# Designing an antibody against a DUF2795 domain-containing protein

The target is a DUF2795 domain-containing protein from Microbacterium.

Target sequence: MTASVSRLDRFLAGMEYPATTDDLVREATRDGLSDEDLAVLDALPAARFDSSFDVRRAMVARHELIAA

Starting antibody Fv, numbered sequentially along each chain: VH: EVQLVESGGGLVQPGGSLRLSCAASGFTFGYSLMHWVRQAPGKGLEWVASILLGGGFTYYADSVKGRFTISADTSKNTAYLQMNSLRAEDTAVYYCARLTVDIIRGTTTIYWGQGTLVTVSS VL: DIQMTQSPSSLSASVGDRVTITCRASQSIDNRLAWYQQKPGKAPKLLIYSASTLQSGVPSRFSGSRSGTDFTLTISSLQPEDFATYYCQQSSNRGGFHRTFGQGTKVEIK

Computed backbone of the complex, before any changes:
């Protein structure tokens, strides 16, 4: 783990789970996350996530798919 | 390479409706938002509406809320602005803008169209 | 709503001059401020984002800075192609998604 945690990582850790993709985007907007972070969360598949780990895993998978 | 082309502007009477289109070509890789920004003749820039292109969340300036609707058809790479109950103060050049996030390169790029004129007059 | 008060409204300057334009936000927007250049009949062009980050392809004579809610665009040595109108724009999502532009600064040849 780095010496610092991103604003997005702190947001995901503080969310109440289970959470849907729509829940994440609504709460991230309310919390004032950046446009870049909103775009990343909004690109996740429509799903229900049981933990921040599951969200991060889905983010990594989405990044890899887009990179391919 | 990315081009944004607005269309649908014209002359309309107060109370009328108009639908603007913003067609994107030369698609770039990444996550995106679309914005409509307007500029009245001789005046400054004013944000109108935004849409997140993944899940379709929409946001509006107070001056247009309830009258304008932003939407997108990602299969056609096109965003729309439906404008209802138009007023003289809606007269402006309407620009679309696309913010694209390239998380691999760590870059964010914004693309602008050249605008389409909407005139609301009796 | 967050208001952006931009000053001056216009200025006259000569090629080679140092030009300073300021924007003040009515509340904290962190570093979420952009500077745009616009020439007549053209779409805005992004110069600076995140208060001080130079956009790719923008000459290094442009710089941005922040002190609290006061933001400054500086052109260190004005060039003929820099005569344009400049706008700041906040993109803070604090309290909800919204965007606000300053009223603009027209930079004219002296």
């Amino acid at each position: 783990m780095t010496a610092s945690v991103s604003r997005l990582d702190r947001f995901l850790a503080g969310m109440e789970y289970p959470a849907t993709t729509d829940d994440l985007v609504r709460e991230a907007t309310r919390d004032g996350l950046s446009d870049e972070d909103l775009a990343v969360l909004d690109a996740l598949p429509a799903a229900r996530f049981d933990s921040s780990f599951d969200v991060r895993r889905a983010m990594v998978a989405r990044h890899e798919l887009i990179a391919a | 390479e990315v081009q944004l082309v607005e269309s649908g502007g014209g002359l309309v009477q107060p109370g009328g409706s108009l639908r603007l289109s913003c067609a994107a070509s030369g698609f770039t890789f990444g996550y995106s938002l679309m914005h409509w920004v307007r500029q009245a003749p001789g005046k400054g820039l004013e944000w109108v509406a935004s849409i997140l292109l993944g899940g379709g969340f929409t946001y509006y300036a107070d001056s247009v809320k309830g009258r304008f609707t932003i939407s997108a058809d990602t299969s056609k790479n096109t965003a729309y602005l439906q404008m209802n109950s138009l007023r003289a103060e809606d007269t402006a050049v309407y620009y679309c803008a696309r913010l694209t996030v390239d998380i691999i390169r760590g870059t964010t790029t914004i693309y602008w169209g050249q605008g389409t004129l909407v005139t609301v007059s009796s | 709503d967050i208001q952006m008060t931009q000053s001056p409204s216009s200025l006259s300057a000569s090629v080679g001059d140092r030009v300073t334009i300021t924007c003040r936000a009515s509340q904290s927007i962190d570093n979420r401020l952009a500077w745009y250049q616009q020439k007549p009949g053209k779409a805005p062009k992004l110069l600076i984002y995140s208060a001080s980050t130079l956009q790719s392809g923008v000459p290094s004579r442009f710089s941005g800075s922040r002190s609290g809610t006061d933001f400054t665009l500086t052109i260190s040595s004005l060039q003929p192609e820099d005569f344009a109108t400049y706008y700041c724009q906040q993109s803070s999502n604090r309290g909800g998604f919204h965007r606000t532009f300053g009223q603009g600064t027209k930079v004219e040849i002296k």

All structures and binding changes described here are computed predictions, not laboratory observations.

## Candidate 1

Q: What happens on mutating heavy-chain phenylalanine 29 to tyrosine, leucine 33 to glycine and tyrosine 59 to serine?

A: Computed binding goes down sharply, and no reliable pose emerges. The original residues touch target Ile66, touch Asp35 and hydrogen-bond to Thr29, respectively. Shortening the last two may remove needed support.

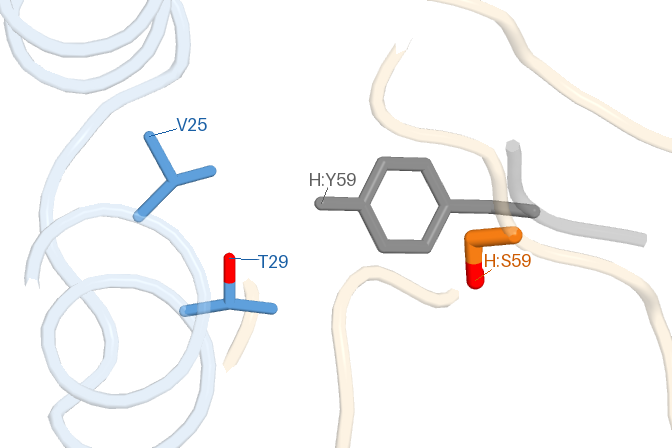
Heavy-chain tyrosine 59 to serine near target Val25 and Thr29, with the old side chain gray, the new orange and target residues blue. These views use one predicted model apiece and draw its polar contacts as dashes; the description keeps to bonds found in a majority of the models.

## Candidate 2

Q: How about light-chain asparagine 93 to arginine and phenylalanine 97 to methionine?

A: The modelled interaction gets weaker. Arg93 forms a salt bridge with target Asp35 but loses asparagine's hydrogen bond to the Leu33 backbone, while Met97 gives up contact with target Leu38. Complementary charge may not compensate for a well-placed amide.

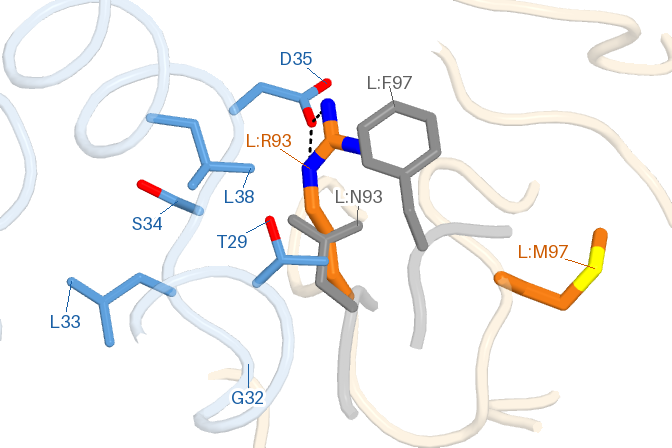
Light-chain asparagine 93 to arginine and phenylalanine 97 to methionine, with target Leu33, Asp35 and Leu38.

## Candidate 3

Q: What of heavy-chain glycine 54 to asparagine with light-chain phenylalanine 97 to asparagine?

A: Computed binding goes up, and both mutations carry forward. Asn54 keeps its backbone hydrogen bond to target Asp42 and adds a side-chain bond to that residue's backbone. This plausibly outweighs the lost contact between light-chain Phe97 and target Leu38, though neither mutation is tested alone.

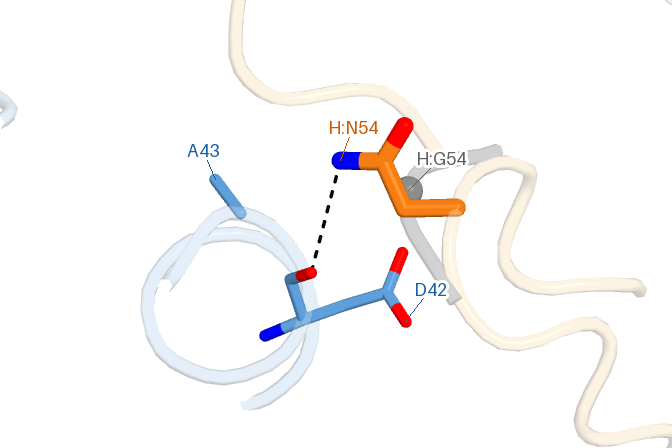
Heavy-chain glycine 54 to asparagine, with target Asp42 and Ala43.

## Candidate 4

Q: How do heavy-chain tyrosine 31 to glutamate and leucine 99 to isoleucine fare?

A: The pair is computed to be unfavorable. Glu31 gains a salt bridge to target Arg62 but loses the ring's contacts with Ala39, Val40 and Ala43. Heavy-chain Ile99 settles against target Asp35. Uncovering the nonpolar patch probably costs more than these additions return.

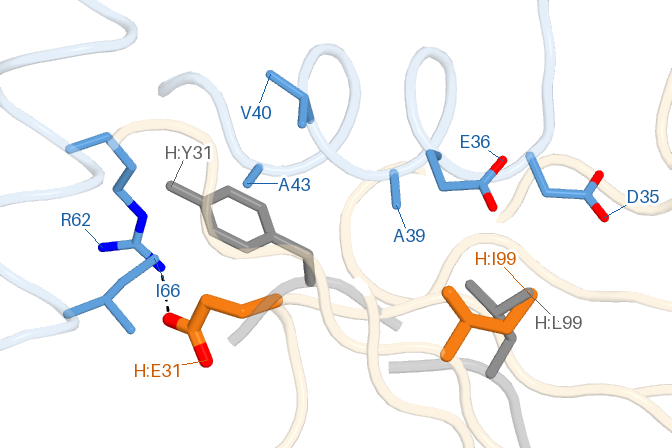
Heavy-chain tyrosine 31 to glutamate and leucine 99 to isoleucine, with target Asp35, Val40 and Arg62.

## Candidate 5

Q: What follows from heavy-chain leucine 99 to valine, plus light-chain arginine 32 to lysine and arginine 99 to proline?

A: The modelled interaction gets much weaker, leaving the pose uncertain. Light-chain Arg32 and Arg99 previously pair with target Asp37 and Asp35, respectively. Lysine retains the charge, whereas proline removes it and may distort the loop.

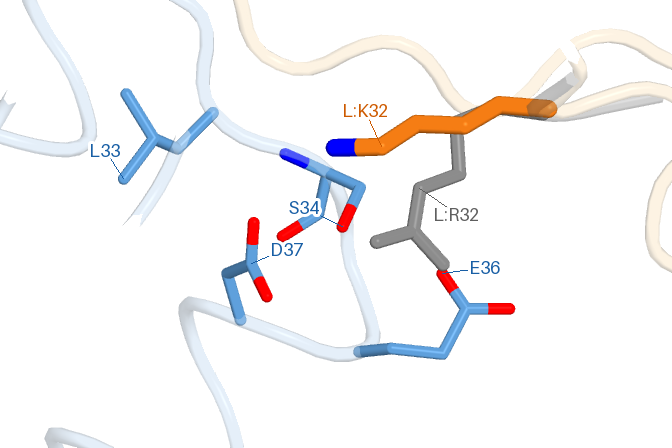
Light-chain arginine 32 to lysine, overlaid on the earlier pose, with target Ser34 and Asp37.

## Candidate 6

Q: What does heavy-chain glycine 55 to threonine do alone?

A: It is computed to be favorable and is kept. The backbone hydrogen bond to target Asp42 persists, while threonine rests against that aspartate and adds a hydroxyl bond, a likely source of the gain. Heavy-chain Asn54 also bonds to the backbone of target Leu44.

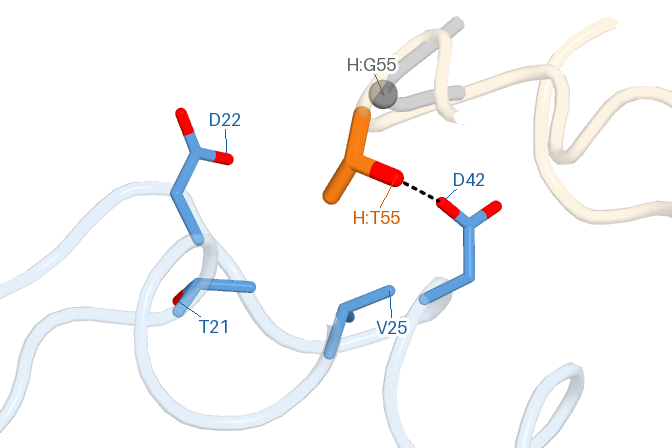
Heavy-chain glycine 55 to threonine, with target Val25 and Asp42.

## Candidate 7

Q: What about heavy-chain leucine 52 to histidine and isoleucine 104 to histidine, with light-chain arginine 32 to asparagine?

A: Computed binding falls steeply. Both histidines preserve their predecessors' contacts. Asn32, however, trades a salt bridge with target Asp37 and a hydrogen bond to Ser34 for a bond to the Gly32 backbone. Heavy-chain Tyr59 also loses its bond to target Thr29. These losses may contribute, as may the histidines' polarity.

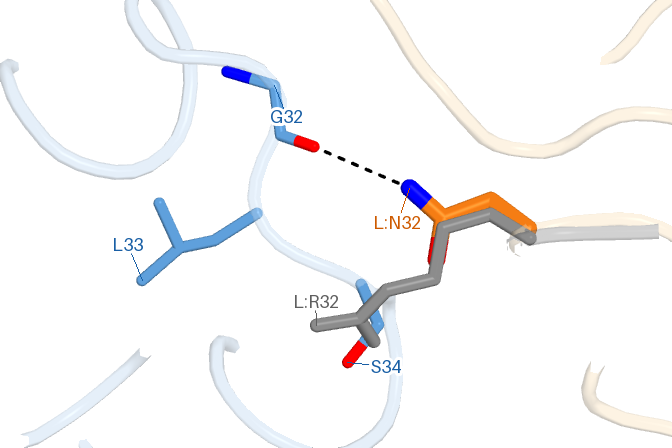
Light-chain arginine 32 to asparagine, with the old binder overlaid on the new pose near target Gly32 and Ser34.

## Candidate 8

Q: How do heavy-chain leucine 52 to asparagine and asparagine 54 to threonine combine with light-chain asparagine 93 to tyrosine?

A: The candidate is far inferior by the score and cannot be placed reliably. It alters nonpolar contact with target Leu38 and hydrogen-bonding partners of Asp42 and Asp35 all at once, so the cause is unresolved.

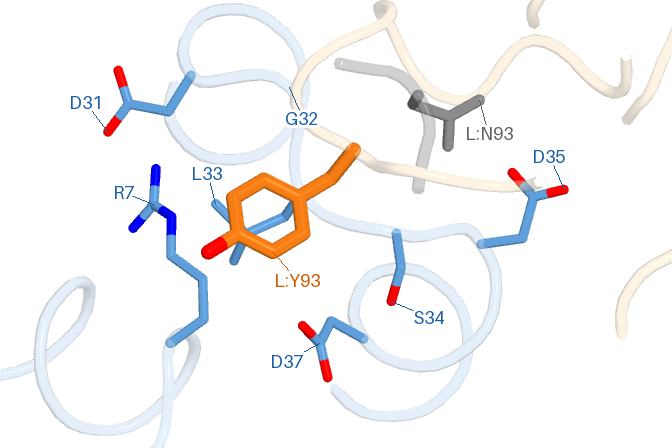
Light-chain asparagine 93 to tyrosine, overlaid on the earlier pose, with target Leu33 and Asp35.

## Candidate 9

Q: What comes of heavy-chain leucine 33 to methionine and isoleucine 103 to valine, with light-chain serine 91 to leucine?

A: The modelled interaction gets stronger, and all three join the best design so far. Met33 still touches target Asp35, and Leu91 has no lasting target contact. Val103 meets target Ile66 and Ala67 as well as His63. A better fit on this helix may explain the gain, despite losses that include the salt bridge from light-chain Arg32 to target Asp37.

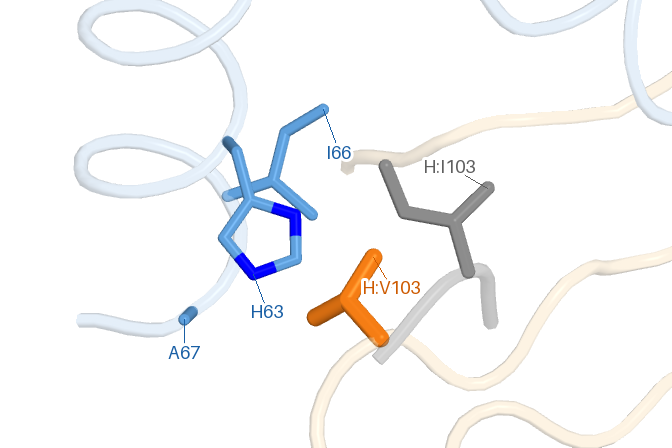
Heavy-chain isoleucine 103 to valine, with the old binder overlaid on the new pose near target His63, Ile66 and Ala67.

## Candidate 10

Q: And heavy-chain glycine 30 to serine, serine 32 to valine and leucine 53 to methionine?

A: Computed binding stays about level, and the mutations are not retained. All three new residues only graze the target. Position 53 loses its backbone hydrogen bond to target Asp42 while heavy-chain Asn54 gains a bond there, perhaps an even trade.

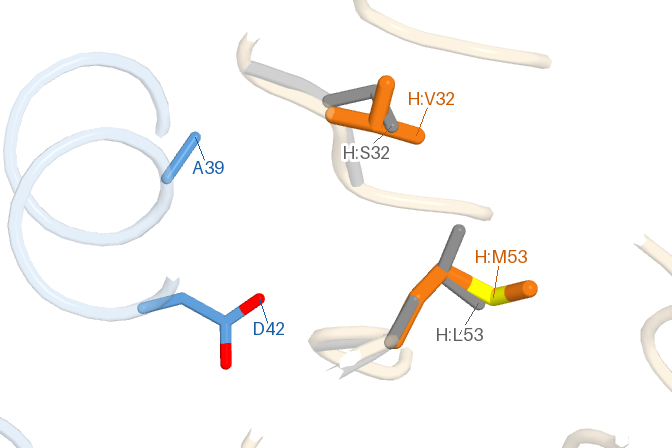
Heavy-chain leucine 53 to methionine and serine 32 to valine, with target Ala39 and Asp42.

## Candidate 11

Q: What happens with heavy-chain tyrosine 31 to glycine and light-chain asparagine 93 to histidine?

A: Computed binding goes down. Glycine cannot cover the nonpolar patch around target Val40, and His93 loses the hydrogen bonds to target Leu33 and Asp35. Heavy-chain Val101 and Val103 now reach target Val40, apparently without making up the difference.

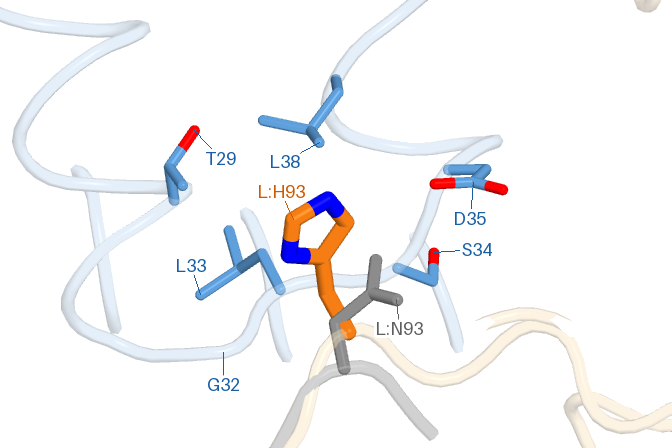
Light-chain asparagine 93 to histidine, with target Gly32, Leu33, Asp35 and Leu38.

## Candidate 12

Q: How does heavy-chain serine 32 to leucine fare alone?

A: It is inferior by the score. Either side chain merely brushes the target near Ala39, and contacts are gained elsewhere, so the contacts do not explain this result.

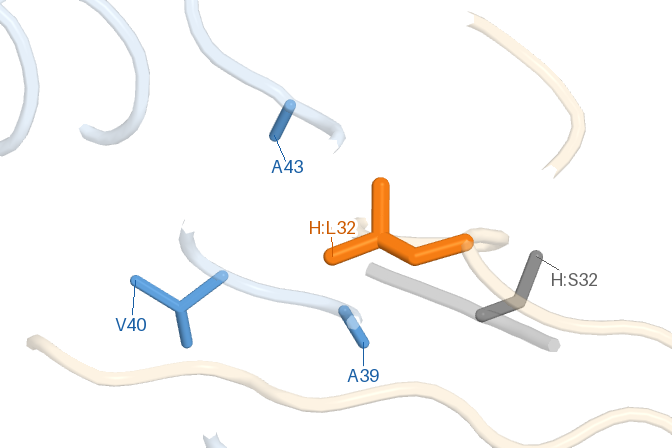
Heavy-chain serine 32 to leucine, with target Ala39, Val40 and Ala43.

## Candidate 13

Q: What about heavy-chain leucine 52 to glycine and phenylalanine 57 to tyrosine?

A: The pair is computed to be strongly unfavorable. Glycine removes the side chain lying against target Leu38 and Asp42, probably leaving a gap. Heavy-chain Tyr57 keeps contact with target Val25 and Arg26 but loses Asp22, so it may share responsibility.

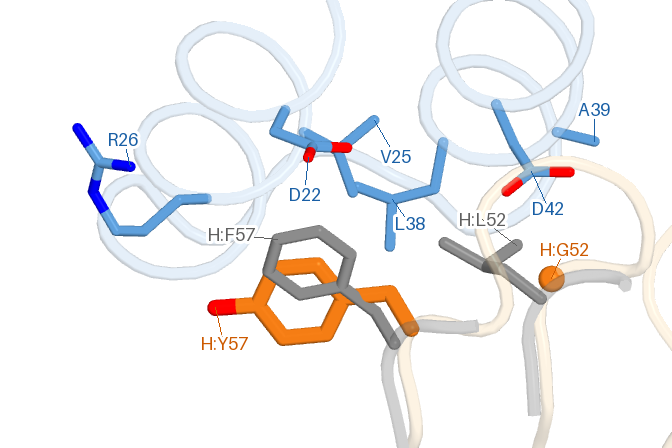
Heavy-chain phenylalanine 57 to tyrosine and leucine 52 to glycine, with target Asp22, Val25, Leu38 and Asp42.

## Candidate 14

Q: What follows from heavy-chain leucine 99 to histidine, with light-chain arginine 94 to isoleucine and arginine 99 to glutamate?

A: Computed binding drops greatly, with no dependable pose. Ile94 removes a positive charge near target Arg7, which might ease repulsion. But Glu99 replaces the salt-bridge partner of target Asp35 with a like charge, plausibly the larger effect.

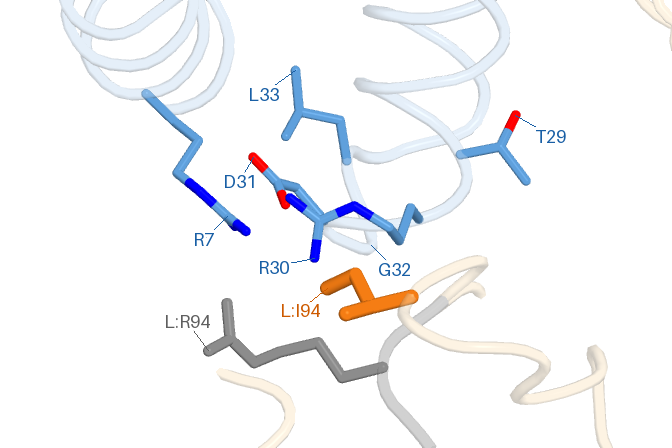
Light-chain arginine 94 to isoleucine, overlaid on the earlier pose, with target Arg7 and Gly32.

## Candidate 15

Q: How about heavy-chain leucine 52 to proline with light-chain tyrosine 49 to lysine?

A: The modelled interaction gets far weaker. Pro52 loses contact with target Leu38. Lys49, despite its complementary charge, does not replace the framework tyrosine's hydrogen bond to target Glu36, which also loses its salt bridge with light-chain Arg32. Either site could account for the decline.

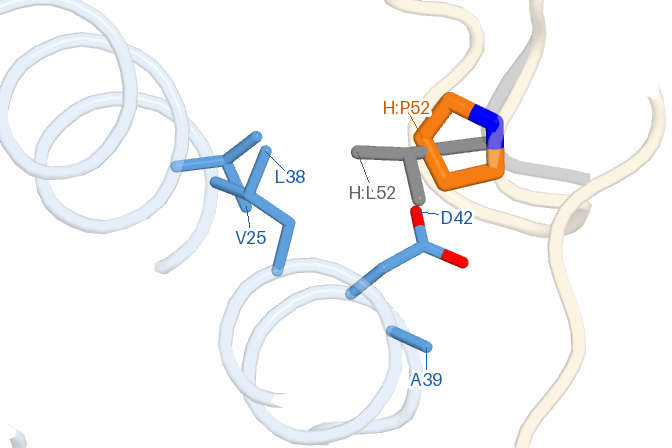
Heavy-chain leucine 52 to proline, with target Leu38 and Asp42.

## The resulting design

Candidate 9 is the best overall, with computed binding far above the start. It carries heavy-chain Met33, Asn54, Thr55 and Val103, and light-chain Leu91 and Asn97.

Final sequence: VH: EVQLVESGGGLVQPGGSLRLSCAASGFTFGYSMMHWVRQAPGKGLEWVASILLNTGFTYYADSVKGRFTISADTSKNTAYLQMNSLRAEDTAVYYCARLTVDVIRGTTTIYWGQGTLVTVSS VL: DIQMTQSPSSLSASVGDRVTITCRASQSIDNRLAWYQQKPGKAPKLLIYSASTLQSGVPSRFSGSRSGTDFTLTISSLQPEDFATYYCQQLSNRGGNHRTFGQGTKVEIK

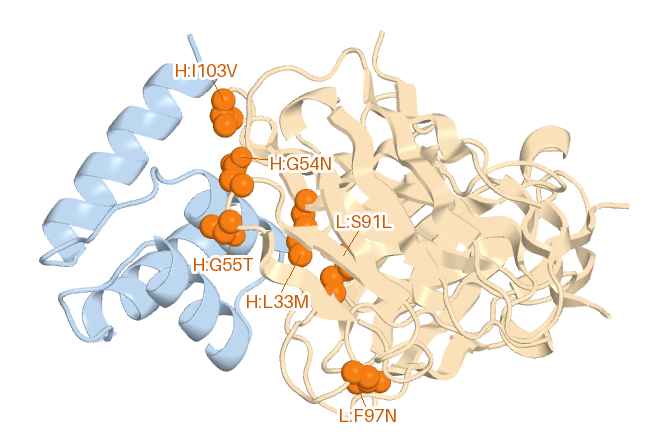
The final complex, with the target pale blue, the binder pale orange and side chains that differ from the start as orange spheres.

## What this target wants

The predictions favor well-placed polar partners for the target's acidic residues. Heavy-chain Asn54 and Thr55 hydrogen-bond to target Asp42, and Thr55 is the only gain shown in isolation. Light-chain Asn93 and Arg99 offer target Asp35 an amide and a positive charge. Target Glu36 receives hydroxyls from heavy-chain Thr108 and light-chain Tyr49, and a charge from light-chain Arg32.

They also favor nonpolar cover from the heavy chain: an aromatic ring at 31 over target Ala39, Val40 and Ala43, leucine at 52 against target Leu38, phenylalanine at 57 beside target Val25, and a compact valine at 103 near target Ile66.

They disfavor leucine at heavy-chain 32. Less certainly, because the mutations come in groups, they disfavor replacing heavy-chain Tyr31 or Leu52, or light-chain Arg32, Asn93 or Arg99. A new salt bridge does not ensure better predicted binding when existing packing or hydrogen bonds are given up for it.